# Nanobody substitutions against a Chloroflexota DNA-binding protein

Target, a DNA-binding protein from Chloroflexota (possibly a single domain): MEGSNLIPLSEAAKYLGISRQRLHQLIANKQIQAIRLGRYHYIEKAELERYLQLPVGRPYAPRTTDNNSLDN

Starting nanobody, numbered sequentially like the target: QVQLQESGGGLVQAGGSLRLSCAASGGTSSISISGWFRQAPGKEREFVAASMELLGRTYYADSVRGRFTISRDNAKNTVYLEMNSLKPEDTAVYYCAAARSVSPRFRETAGYDFWGQGTQVTVSS

Computed backbone of the complex, before any changes:
């Protein structure tokens, strides 16, 4: 019920300054968690903030809620 | 193309307050993050504060948290740094910075695309 906290993948890619393909790679590598609602995929604002707070250059452990997948 | 101009610097007594402004022009609707950095003589430019527009979040260096506040007036395309309880170690040239996208390196100069010319802040004891 908090749609303002969910960012579509295309907008998240623009915000991070990366291609949608690169964002899909980050999701596939479990560096960013996406959420599937119906046919569409989103990233939570809290997840974007978490990603932006990570130390640069270090691998990150997979998210515990990584059952979401992306159609490319 | 984005141009940033700082103002509001000057000389202030320790314990005093100062408000810096950063006016932006030239394609400013695409700015996703604004920040302030400072450079004291003989030191590297260091992070002070950042404001992330989409996330609605502000971030501060530990040395200024609780004393400085970053804010934005979207109607004026202006970012502010309100500095309170100023200390001599806050003496530096303060730079406004901005970027069209937000990088995990937003606490580093490499995370920003556009820079102002700087404004001097001097805090006397």
């Amino acid at each position: 019920m908090e749609g303002s906290n969910l960012i579509p993948l295309s907008e998240a890619a623009k915000y991070l300054g990366i291609s949608r393909q690169r964002l899909h790679q980050l999701i596939a590598n479990k560096q960013i968690q996406a959420i599937r609602l119906g046919r569409y995929h989103y990233i939570e604002k809290a997840e974007l903030e978490r990603y932006l707070q990570l130390p640069v250059g270090r691998p990150y452990a997979p998210r515990t809620t990584d059952n979401n997948s992306l159609d490319n | 193309q984005v141009q940033l101009q700082e103002s509001g610097g000057g000389l202030v007594q320790a314990g005093g307050s100062l408000r810096l402004s950063c006016a932006a022009s030239g394609g400013t609707s695409s700015i996703s993050i604004s920040g302030w950095f400072r450079q004291a003589p003989g030191k590297e430019r260091e992070f002070v504060a950042a404001s992330m527009e989409l996330l609605g979040r502000t971030y501060y260096a530990d040395s200024v948290r609780g004393r400085f506040t970053i804010s934005r007036d979207n109607a004026k395309n202006t970012v502010y740094l309100e500095m309170n309880s100023l200390k001599p170690e806050d003496t530096a040239v303060y730079y406004c910075a901005a970027a069209r996208s937000v990088s995990p390196r937003f606490r580093e100069t490499a995370g920003y695309d556009f820079w102002g010319q700087g404004t001097q802040v001097t805090v006397s004891s």

All structures and binding outcomes here were predicted by computer, not measured.

## Leu55Ile, Val102His and Arg105Trp

Leu55Ile in the nanobody's CDR2, with Val102His and Arg105Trp in CDR3, lowered predicted affinity. Neither this design nor the starting one docked convincingly, so no contacts could explain the loss. The starting sequence remained the baseline.

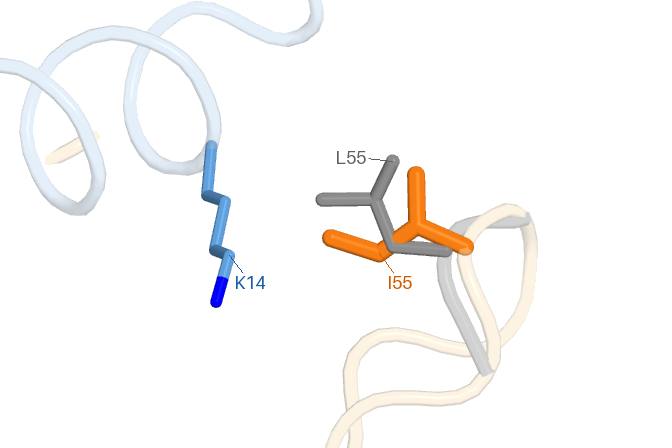
Leu55Ile near target Lys14, with the old binder overlaid on the new pose; old side chains are gray, new ones orange and target residues blue. In every panel, a dashed line is a polar contact in that particular model; the text counts only contacts that most of the models share.

## Leu55Ile

Leu55Ile alone left predicted affinity essentially unchanged and was not kept. The binding mode was still uncertain, but the result suggested that the previous loss involved the CDR3 substitutions.

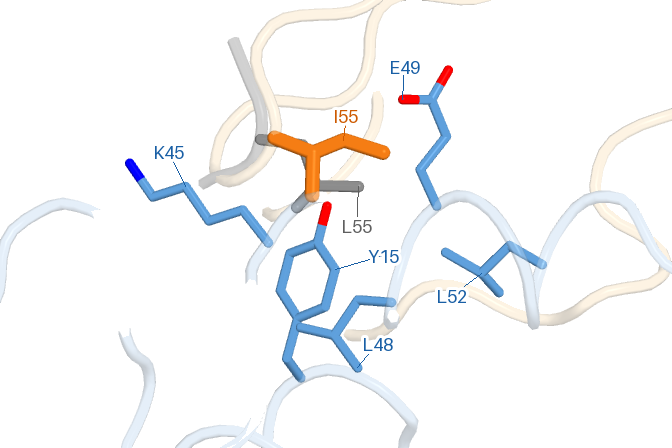
Leu55Ile with target Tyr15, Lys45, Leu48, Glu49 and Leu52.

## Pro104Phe

Pro104Phe in CDR3 was level with the baseline by the score. Exchanging a rigid proline for a large aromatic side chain produced no reliable pose, and proline stayed.

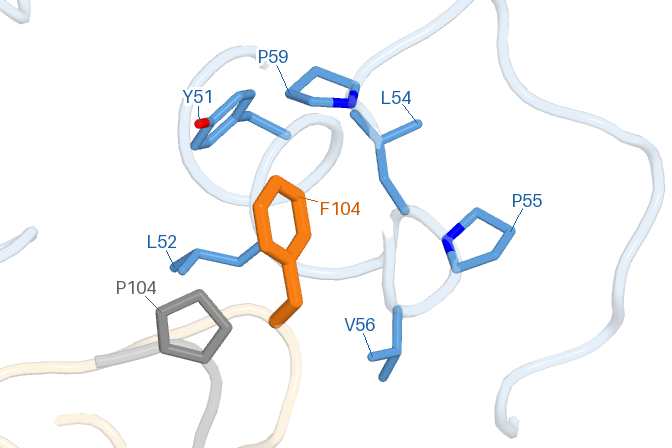
Pro104Phe with target Tyr51, Leu52, Leu54, Pro55, Val56 and Pro59.

## Pro104Gly

Pro104Gly brought no real predicted change either and was set aside. Neither bulk nor flexibility at this position had settled the nanobody onto the target.

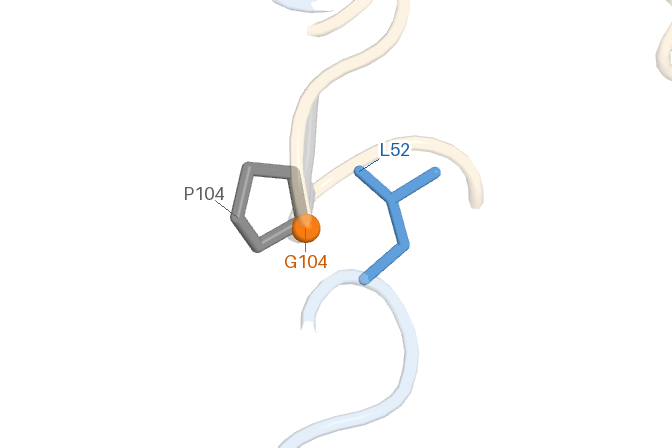
Pro104Gly near target Leu52, with the old binder overlaid on the new pose.

## Ser101Gly

Ser101Gly in CDR3 gave a predicted gain and became the baseline. The complex now had a credible pose, in which the glycine only grazed target Lys14, Tyr15, Leu16 and Gly17, where a helix ends.

Such light contact was unlikely to supply much binding itself. Glycine has no side chain and can adopt unusual backbone angles, so it probably let the loop sit closer or bend more easily.

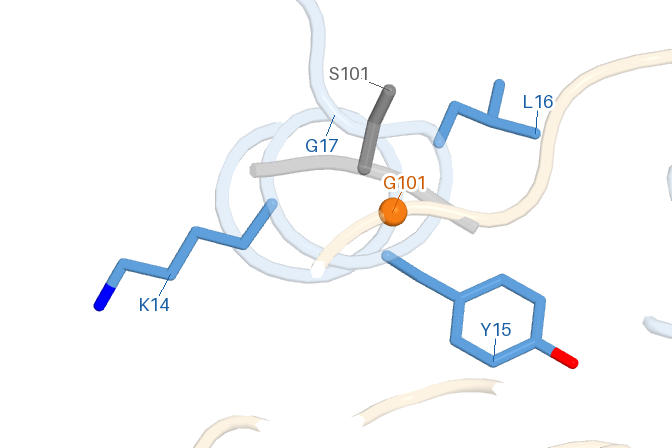
Ser101Gly beside target Lys14, Tyr15, Leu16 and Gly17.

## Arg107Leu

Arg107Leu in CDR3 caused a large predicted loss and was dropped. The arginine had hydrogen-bonded to the backbone of target Leu52 and Gln53, at the end of another helix. Carbonyls at a helix end often lack partners, and a leucine side chain cannot donate to them, which may be why the pose became unreliable.

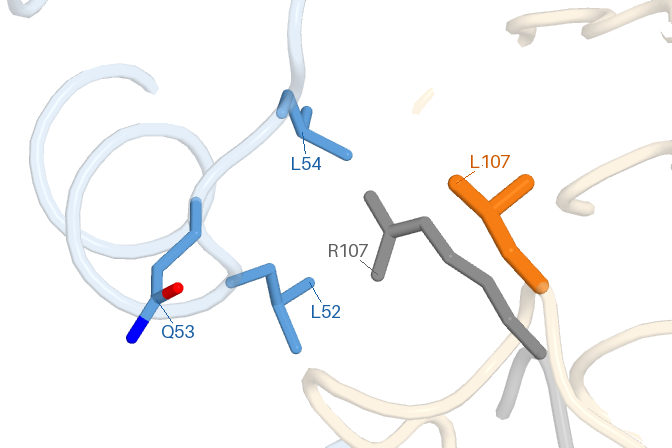
Arg107Leu with target Leu52, Gln53 and Leu54.

## Arg57Phe, Gly101Tyr and Pro104Trp

With Arg57Phe in CDR2 and Gly101Tyr and Pro104Trp in CDR3, predicted affinity was far lower, and the baseline stood. Nanobody Arg57 had formed a salt bridge with target Glu49, hydrogen-bonded to the backbone of target Pro55 and Leu70, and rested against Leu70. Nanobody Pro104 had lain against target Tyr51 and Leu52.

The new design had no dependable pose. Phenylalanine could not replace the arginine's polar bonds, and tyrosine may have crowded position 101, but the effects could not be separated.

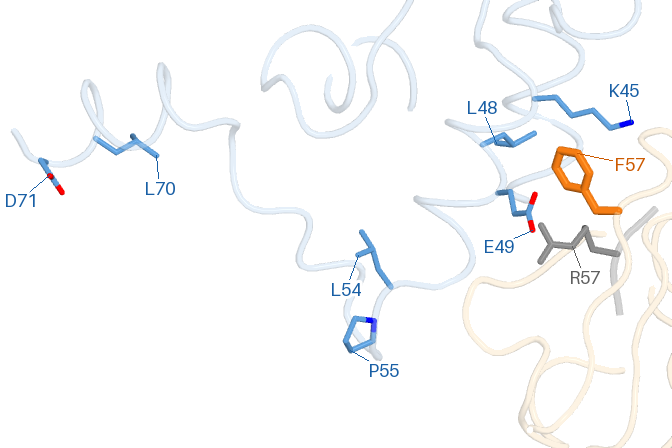
Arg57Phe with target Lys45, Leu48, Glu49, Leu54, Pro55, Leu70 and Asp71.

## Met52Ile, Arg100Thr and Gly101Thr

Met52Ile in CDR2, combined with Arg100Thr and Gly101Thr in CDR3, was far inferior by the score and was discarded. Before the pose became uncertain, nanobody Met52 had packed against target Leu54, while Arg100 had only brushed target Lys14 and Tyr15.

All three replacements were beta-branched, which restricts a loop's backbone. Losing the helpful glycine was a plausible cause, though it was not isolated here.

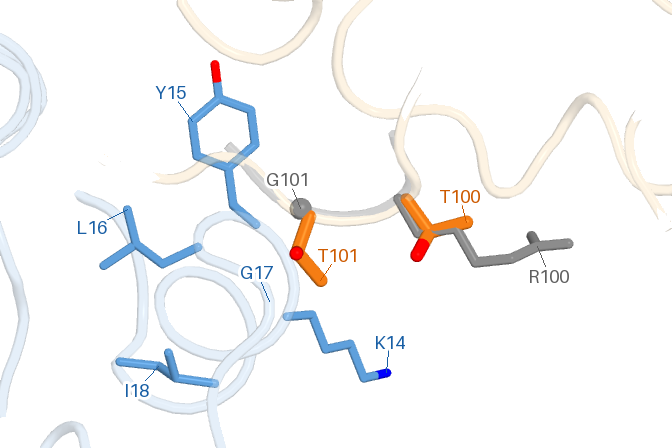
Gly101Thr and Arg100Thr overlaid on the earlier pose, beside target Lys14 through Ile18.

## Arg57Phe, Gly101Ile and Pro104Met

A large predicted loss followed Arg57Phe, Gly101Ile and Pro104Met, so none was kept. The nanobody again lacked a trustworthy pose after giving up both its glycine and its salt bridge to target Glu49. Methionine might have suited the nonpolar surface of target Tyr51 and Leu52, but this combination could not show that.

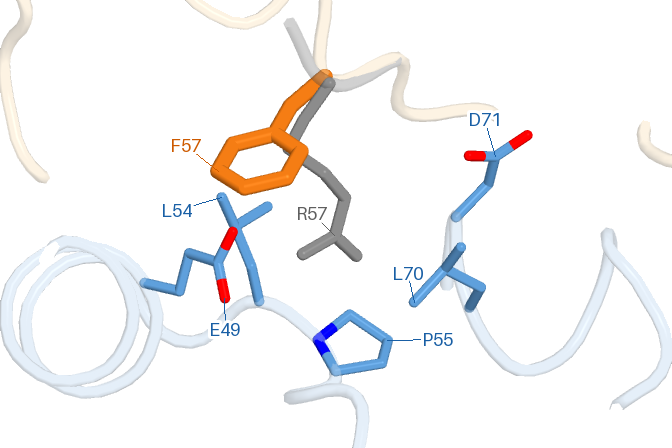
Arg57Phe overlaid on the earlier pose, with target Glu49, Leu54, Pro55, Leu70 and Asp71.

## Phe106Tyr

Phe106Tyr in CDR3 sharply lowered predicted affinity, and phenylalanine stayed. Its ring had packed against target Leu54, whereas the tyrosine design could not be placed reliably. The only difference was a hydroxyl at the ring's tip, which perhaps faced a spot with no room or hydrogen-bond partner for it.

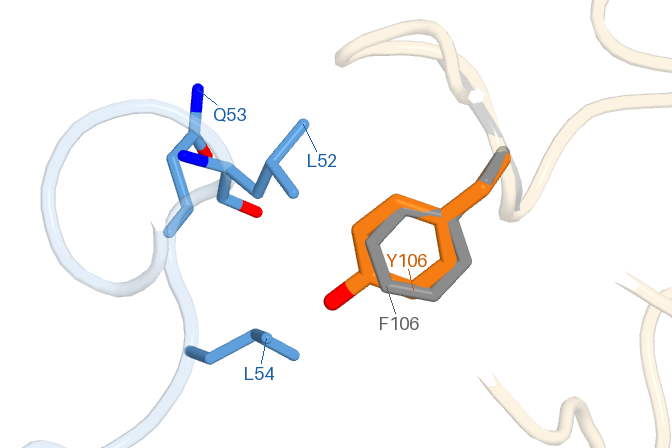
Phe106Tyr overlaid on the earlier pose, with target Leu52, Gln53 and Leu54.

## Tyr59Leu

Tyr59Leu in CDR2 was superior by the score and joined Ser101Gly in the baseline. The tyrosine had touched target Leu54, Pro55, Asp71 and Asn72, while leucine kept only the nonpolar pair, Leu54 and Pro55.

Other contacts with the target's C-terminal tail also disappeared: hydrogen bonds from nanobody Arg57 to the Leu70 backbone and from the nanobody Tyr60 backbone to Asn72, and the packing of nanobody Arg65 against Asn72. The polar tail was apparently dispensable, and an aliphatic side chain may have better matched the remaining patch.

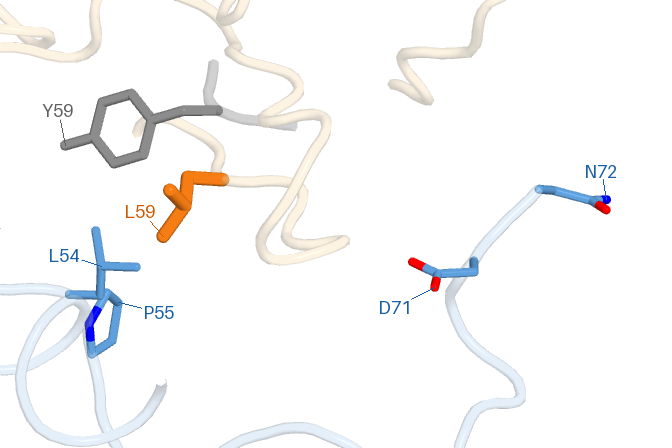
Tyr59Leu with target Leu54, Pro55, Asp71 and Asn72.

## Gly101Val, Val102Tyr and Arg107Leu

Together, Gly101Val, Val102Tyr and Arg107Leu gave a large predicted loss and were rejected. No convincing pose remained. Nanobody Val102 had made a backbone-to-backbone hydrogen bond with target Tyr15 and packed against target Tyr15 and Leu52, a fit that larger residues at 101 and 102 could have disturbed.

Nanobody Arg107 made only glancing contact with target Leu52 through Pro55 in this baseline, but its replacement had already been costly alone, leaving all three substitutions suspect.

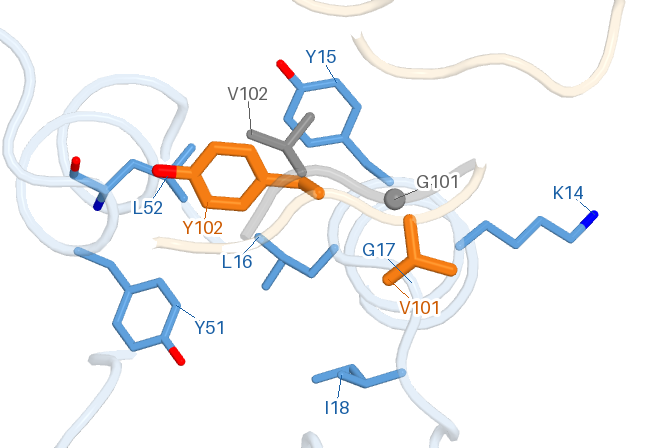
Val102Tyr and Gly101Val overlaid on the earlier pose, with target Lys14 through Ile18, Tyr51 and Leu52.

## Ser32Tyr

Predicted affinity was higher with Ser32Tyr in CDR1, which was carried forward. Serine had touched only target Tyr15, while tyrosine reached target Lys14 as well. The backbone of nanobody Glu53 also gained a hydrogen bond to target Tyr15.

An aromatic ring can lie along a lysine's hydrocarbon stem, and the broader contact probably helped seat the neighboring CDR2.

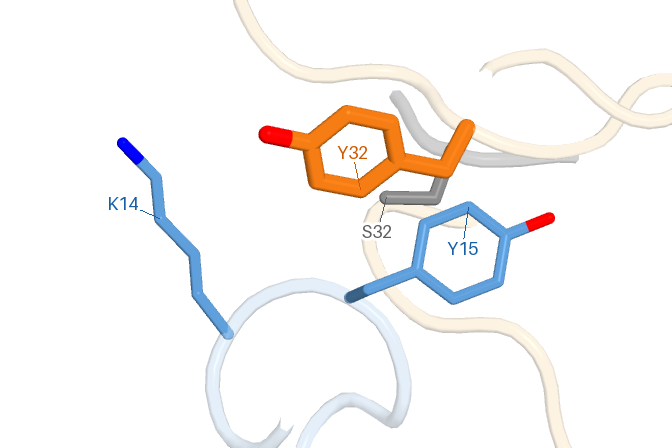
Ser32Tyr with target Lys14 and Tyr15.

## Val102Ile

Val102Ile was far inferior by the score, so valine remained. Isoleucine preserved the backbone hydrogen bond with target Tyr15 and the contact with target Leu52, but no longer packed against Tyr15. In CDR2, nanobody Leu54 lost target Ile7, and nanobody Leu55 lost target Leu48.

One extra carbon seemed enough to loosen packing across two loops, suggesting a snug site.

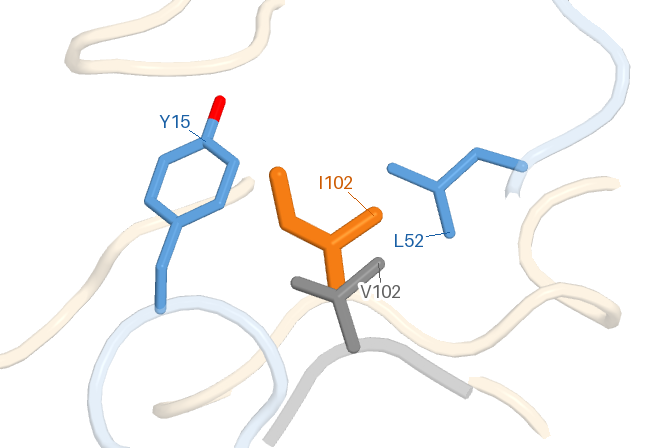
Val102Ile with target Tyr15 and Leu52.

## Gly101Met

Gly101Met lowered predicted affinity greatly and was not adopted. Methionine packed against target Gly17, replacing glycine's light touch along target Lys14 through Gly17, and the backbone of nanobody Leu54 gained a hydrogen bond to target Lys45.

These new contacts did not explain the loss. As a single substitution, though, it supported the inference that position 101 needed glycine's small size or backbone freedom.

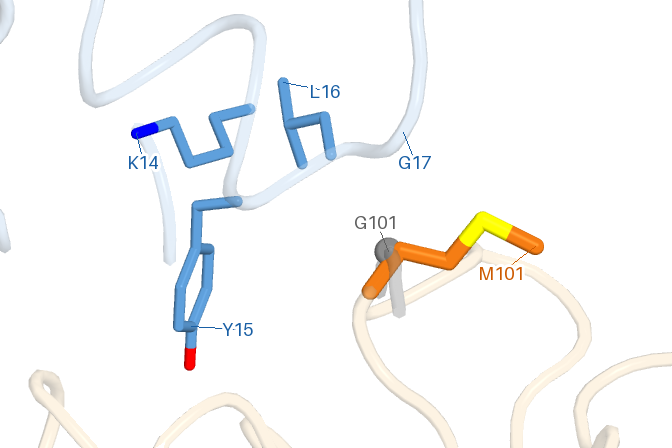
Gly101Met beside target Lys14, Tyr15, Leu16 and Gly17.

## Arg100Glu

Arg100Glu was about neutral by the score, and the baseline kept arginine. That residue had skimmed target Lys14 and Tyr15, and glutamate skimmed only Lys14. Reversing the charge near a lysine might look attractive, but no salt bridge appeared, probably because the position was too peripheral.

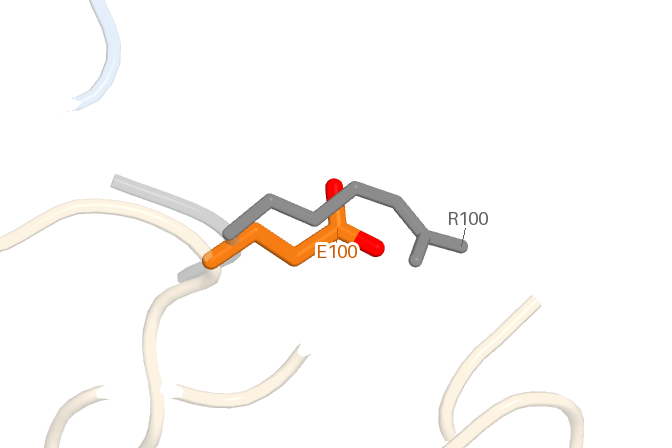
Arg100Glu, with no target residue near enough to be drawn.

## Met52Leu, Pro104Arg and Phe106Trp

Met52Leu, Pro104Arg and Phe106Trp produced a predicted gain, and all three entered the baseline. Leucine kept methionine's contact with target Leu54. Arginine packed against target Tyr51 and Leu52 as proline had, presumably through its long stem.

Tryptophan retained the contact with target Leu54, extended it to Pro55 and hydrogen-bonded to the backbone of target Leu52. Its ring NH sits in a different place from tyrosine's hydroxyl, which could explain why it found a partner. This was the clearest change in contacts, but the gain could be credited only to the three together.

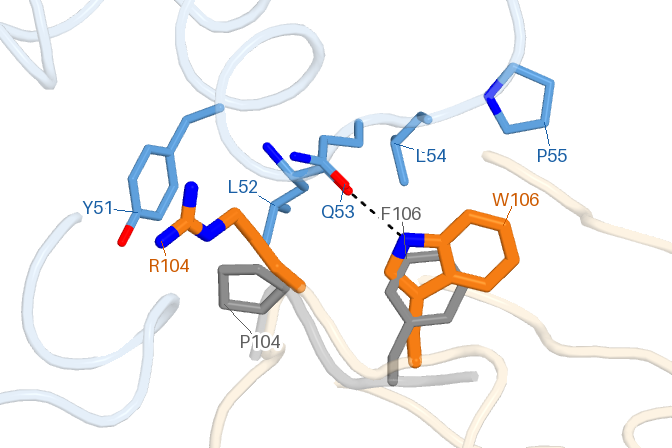
Pro104Arg and Phe106Trp with target Tyr51, Leu52, Gln53, Leu54 and Pro55.

## Leu55Tyr, Arg100Lys and Val102Leu

Predicted affinity fell steeply with Leu55Tyr, Arg100Lys and Val102Leu, leaving the baseline unchanged. Nanobody Leu55 had nestled among target Tyr15, Lys45, Leu48 and Glu49, but tyrosine reached only Lys45. The pose shifted, nanobody Glu53 lost its backbone hydrogen bond to target Tyr15, and nanobody Leu54 lost contact with target Lys45.

Leucine at 102 kept valine's contacts, and lysine at 100 remained marginal, just touching target Lys14. An oversized ring at 55 was therefore a plausible cause, although the earlier sensitivity of 102 left room for doubt.

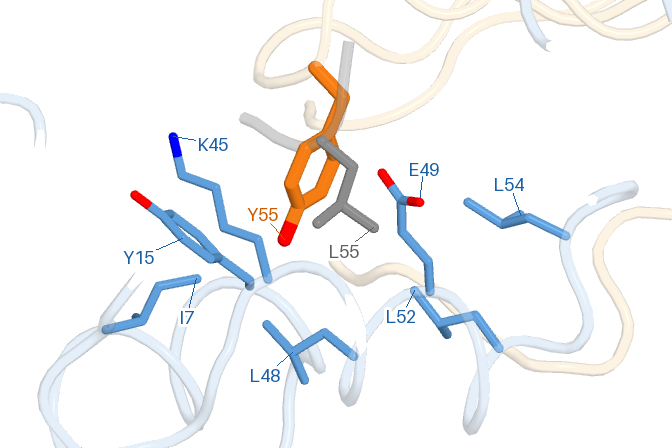
Leu55Tyr with target Ile7, Tyr15, Lys45, Leu48, Glu49, Leu52 and Leu54.

## The resulting design

The best design carried Ser32Tyr, Met52Leu, Tyr59Leu, Ser101Gly, Pro104Arg and Phe106Trp. Its predicted affinity was far higher than at the start, and its interface was modelled with confidence.

Final sequence: QVQLQESGGGLVQAGGSLRLSCAASGGTSSIYISGWFRQAPGKEREFVAASLELLGRTLYADSVRGRFTISRDNAKNTVYLEMNSLKPEDTAVYYCAAARGVSRRWRETAGYDFWGQGTQVTVSS

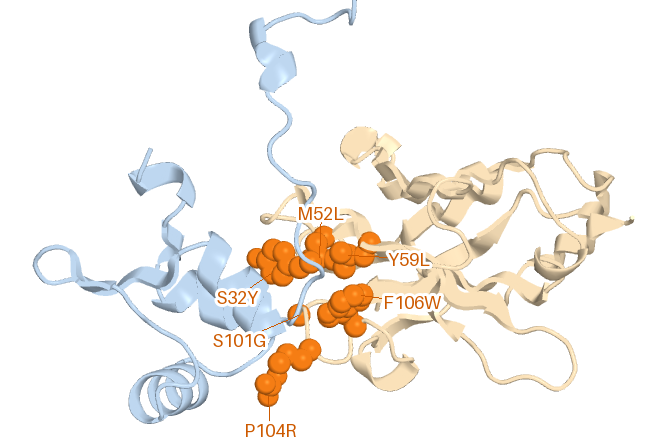
The final complex, with the target pale blue, the nanobody pale orange and the substituted side chains as orange spheres.

## What this target wanted from a binder

The predictions favored close, mostly nonpolar packing around target Tyr15. Nanobody Tyr32 covered it and target Lys14, while Glu53 and Val102 hydrogen-bonded to it through their backbones. Nanobody Leu54 and Leu55 connected this patch to target Ile7, Lys45, Leu48 and Glu49. The preferred CDR3 residues here were small: glycine at 101 and valine at 102.

Along target Tyr51 through Pro55, the favored design placed leucines at nanobody positions 52 and 59, an arginine at 104 and a tryptophan at 106 that both packed and donated a hydrogen bond. Nanobody Arg57 paired with target Glu49 and the Pro55 backbone, though it was never tested alone. Arg107 appeared worth keeping despite lying outside the final main contacts.

The predictions argued against side chains at 101, extra bulk at 102, tyrosine at 106, leucine at 107 and, less certainly, aromatics at 55 and 57. Charge reversal at 100 offered nothing, and contacts with the target's tail were expendable. Framework Arg65 remained near the like-charged target Arg58, a possible repulsion that went untested.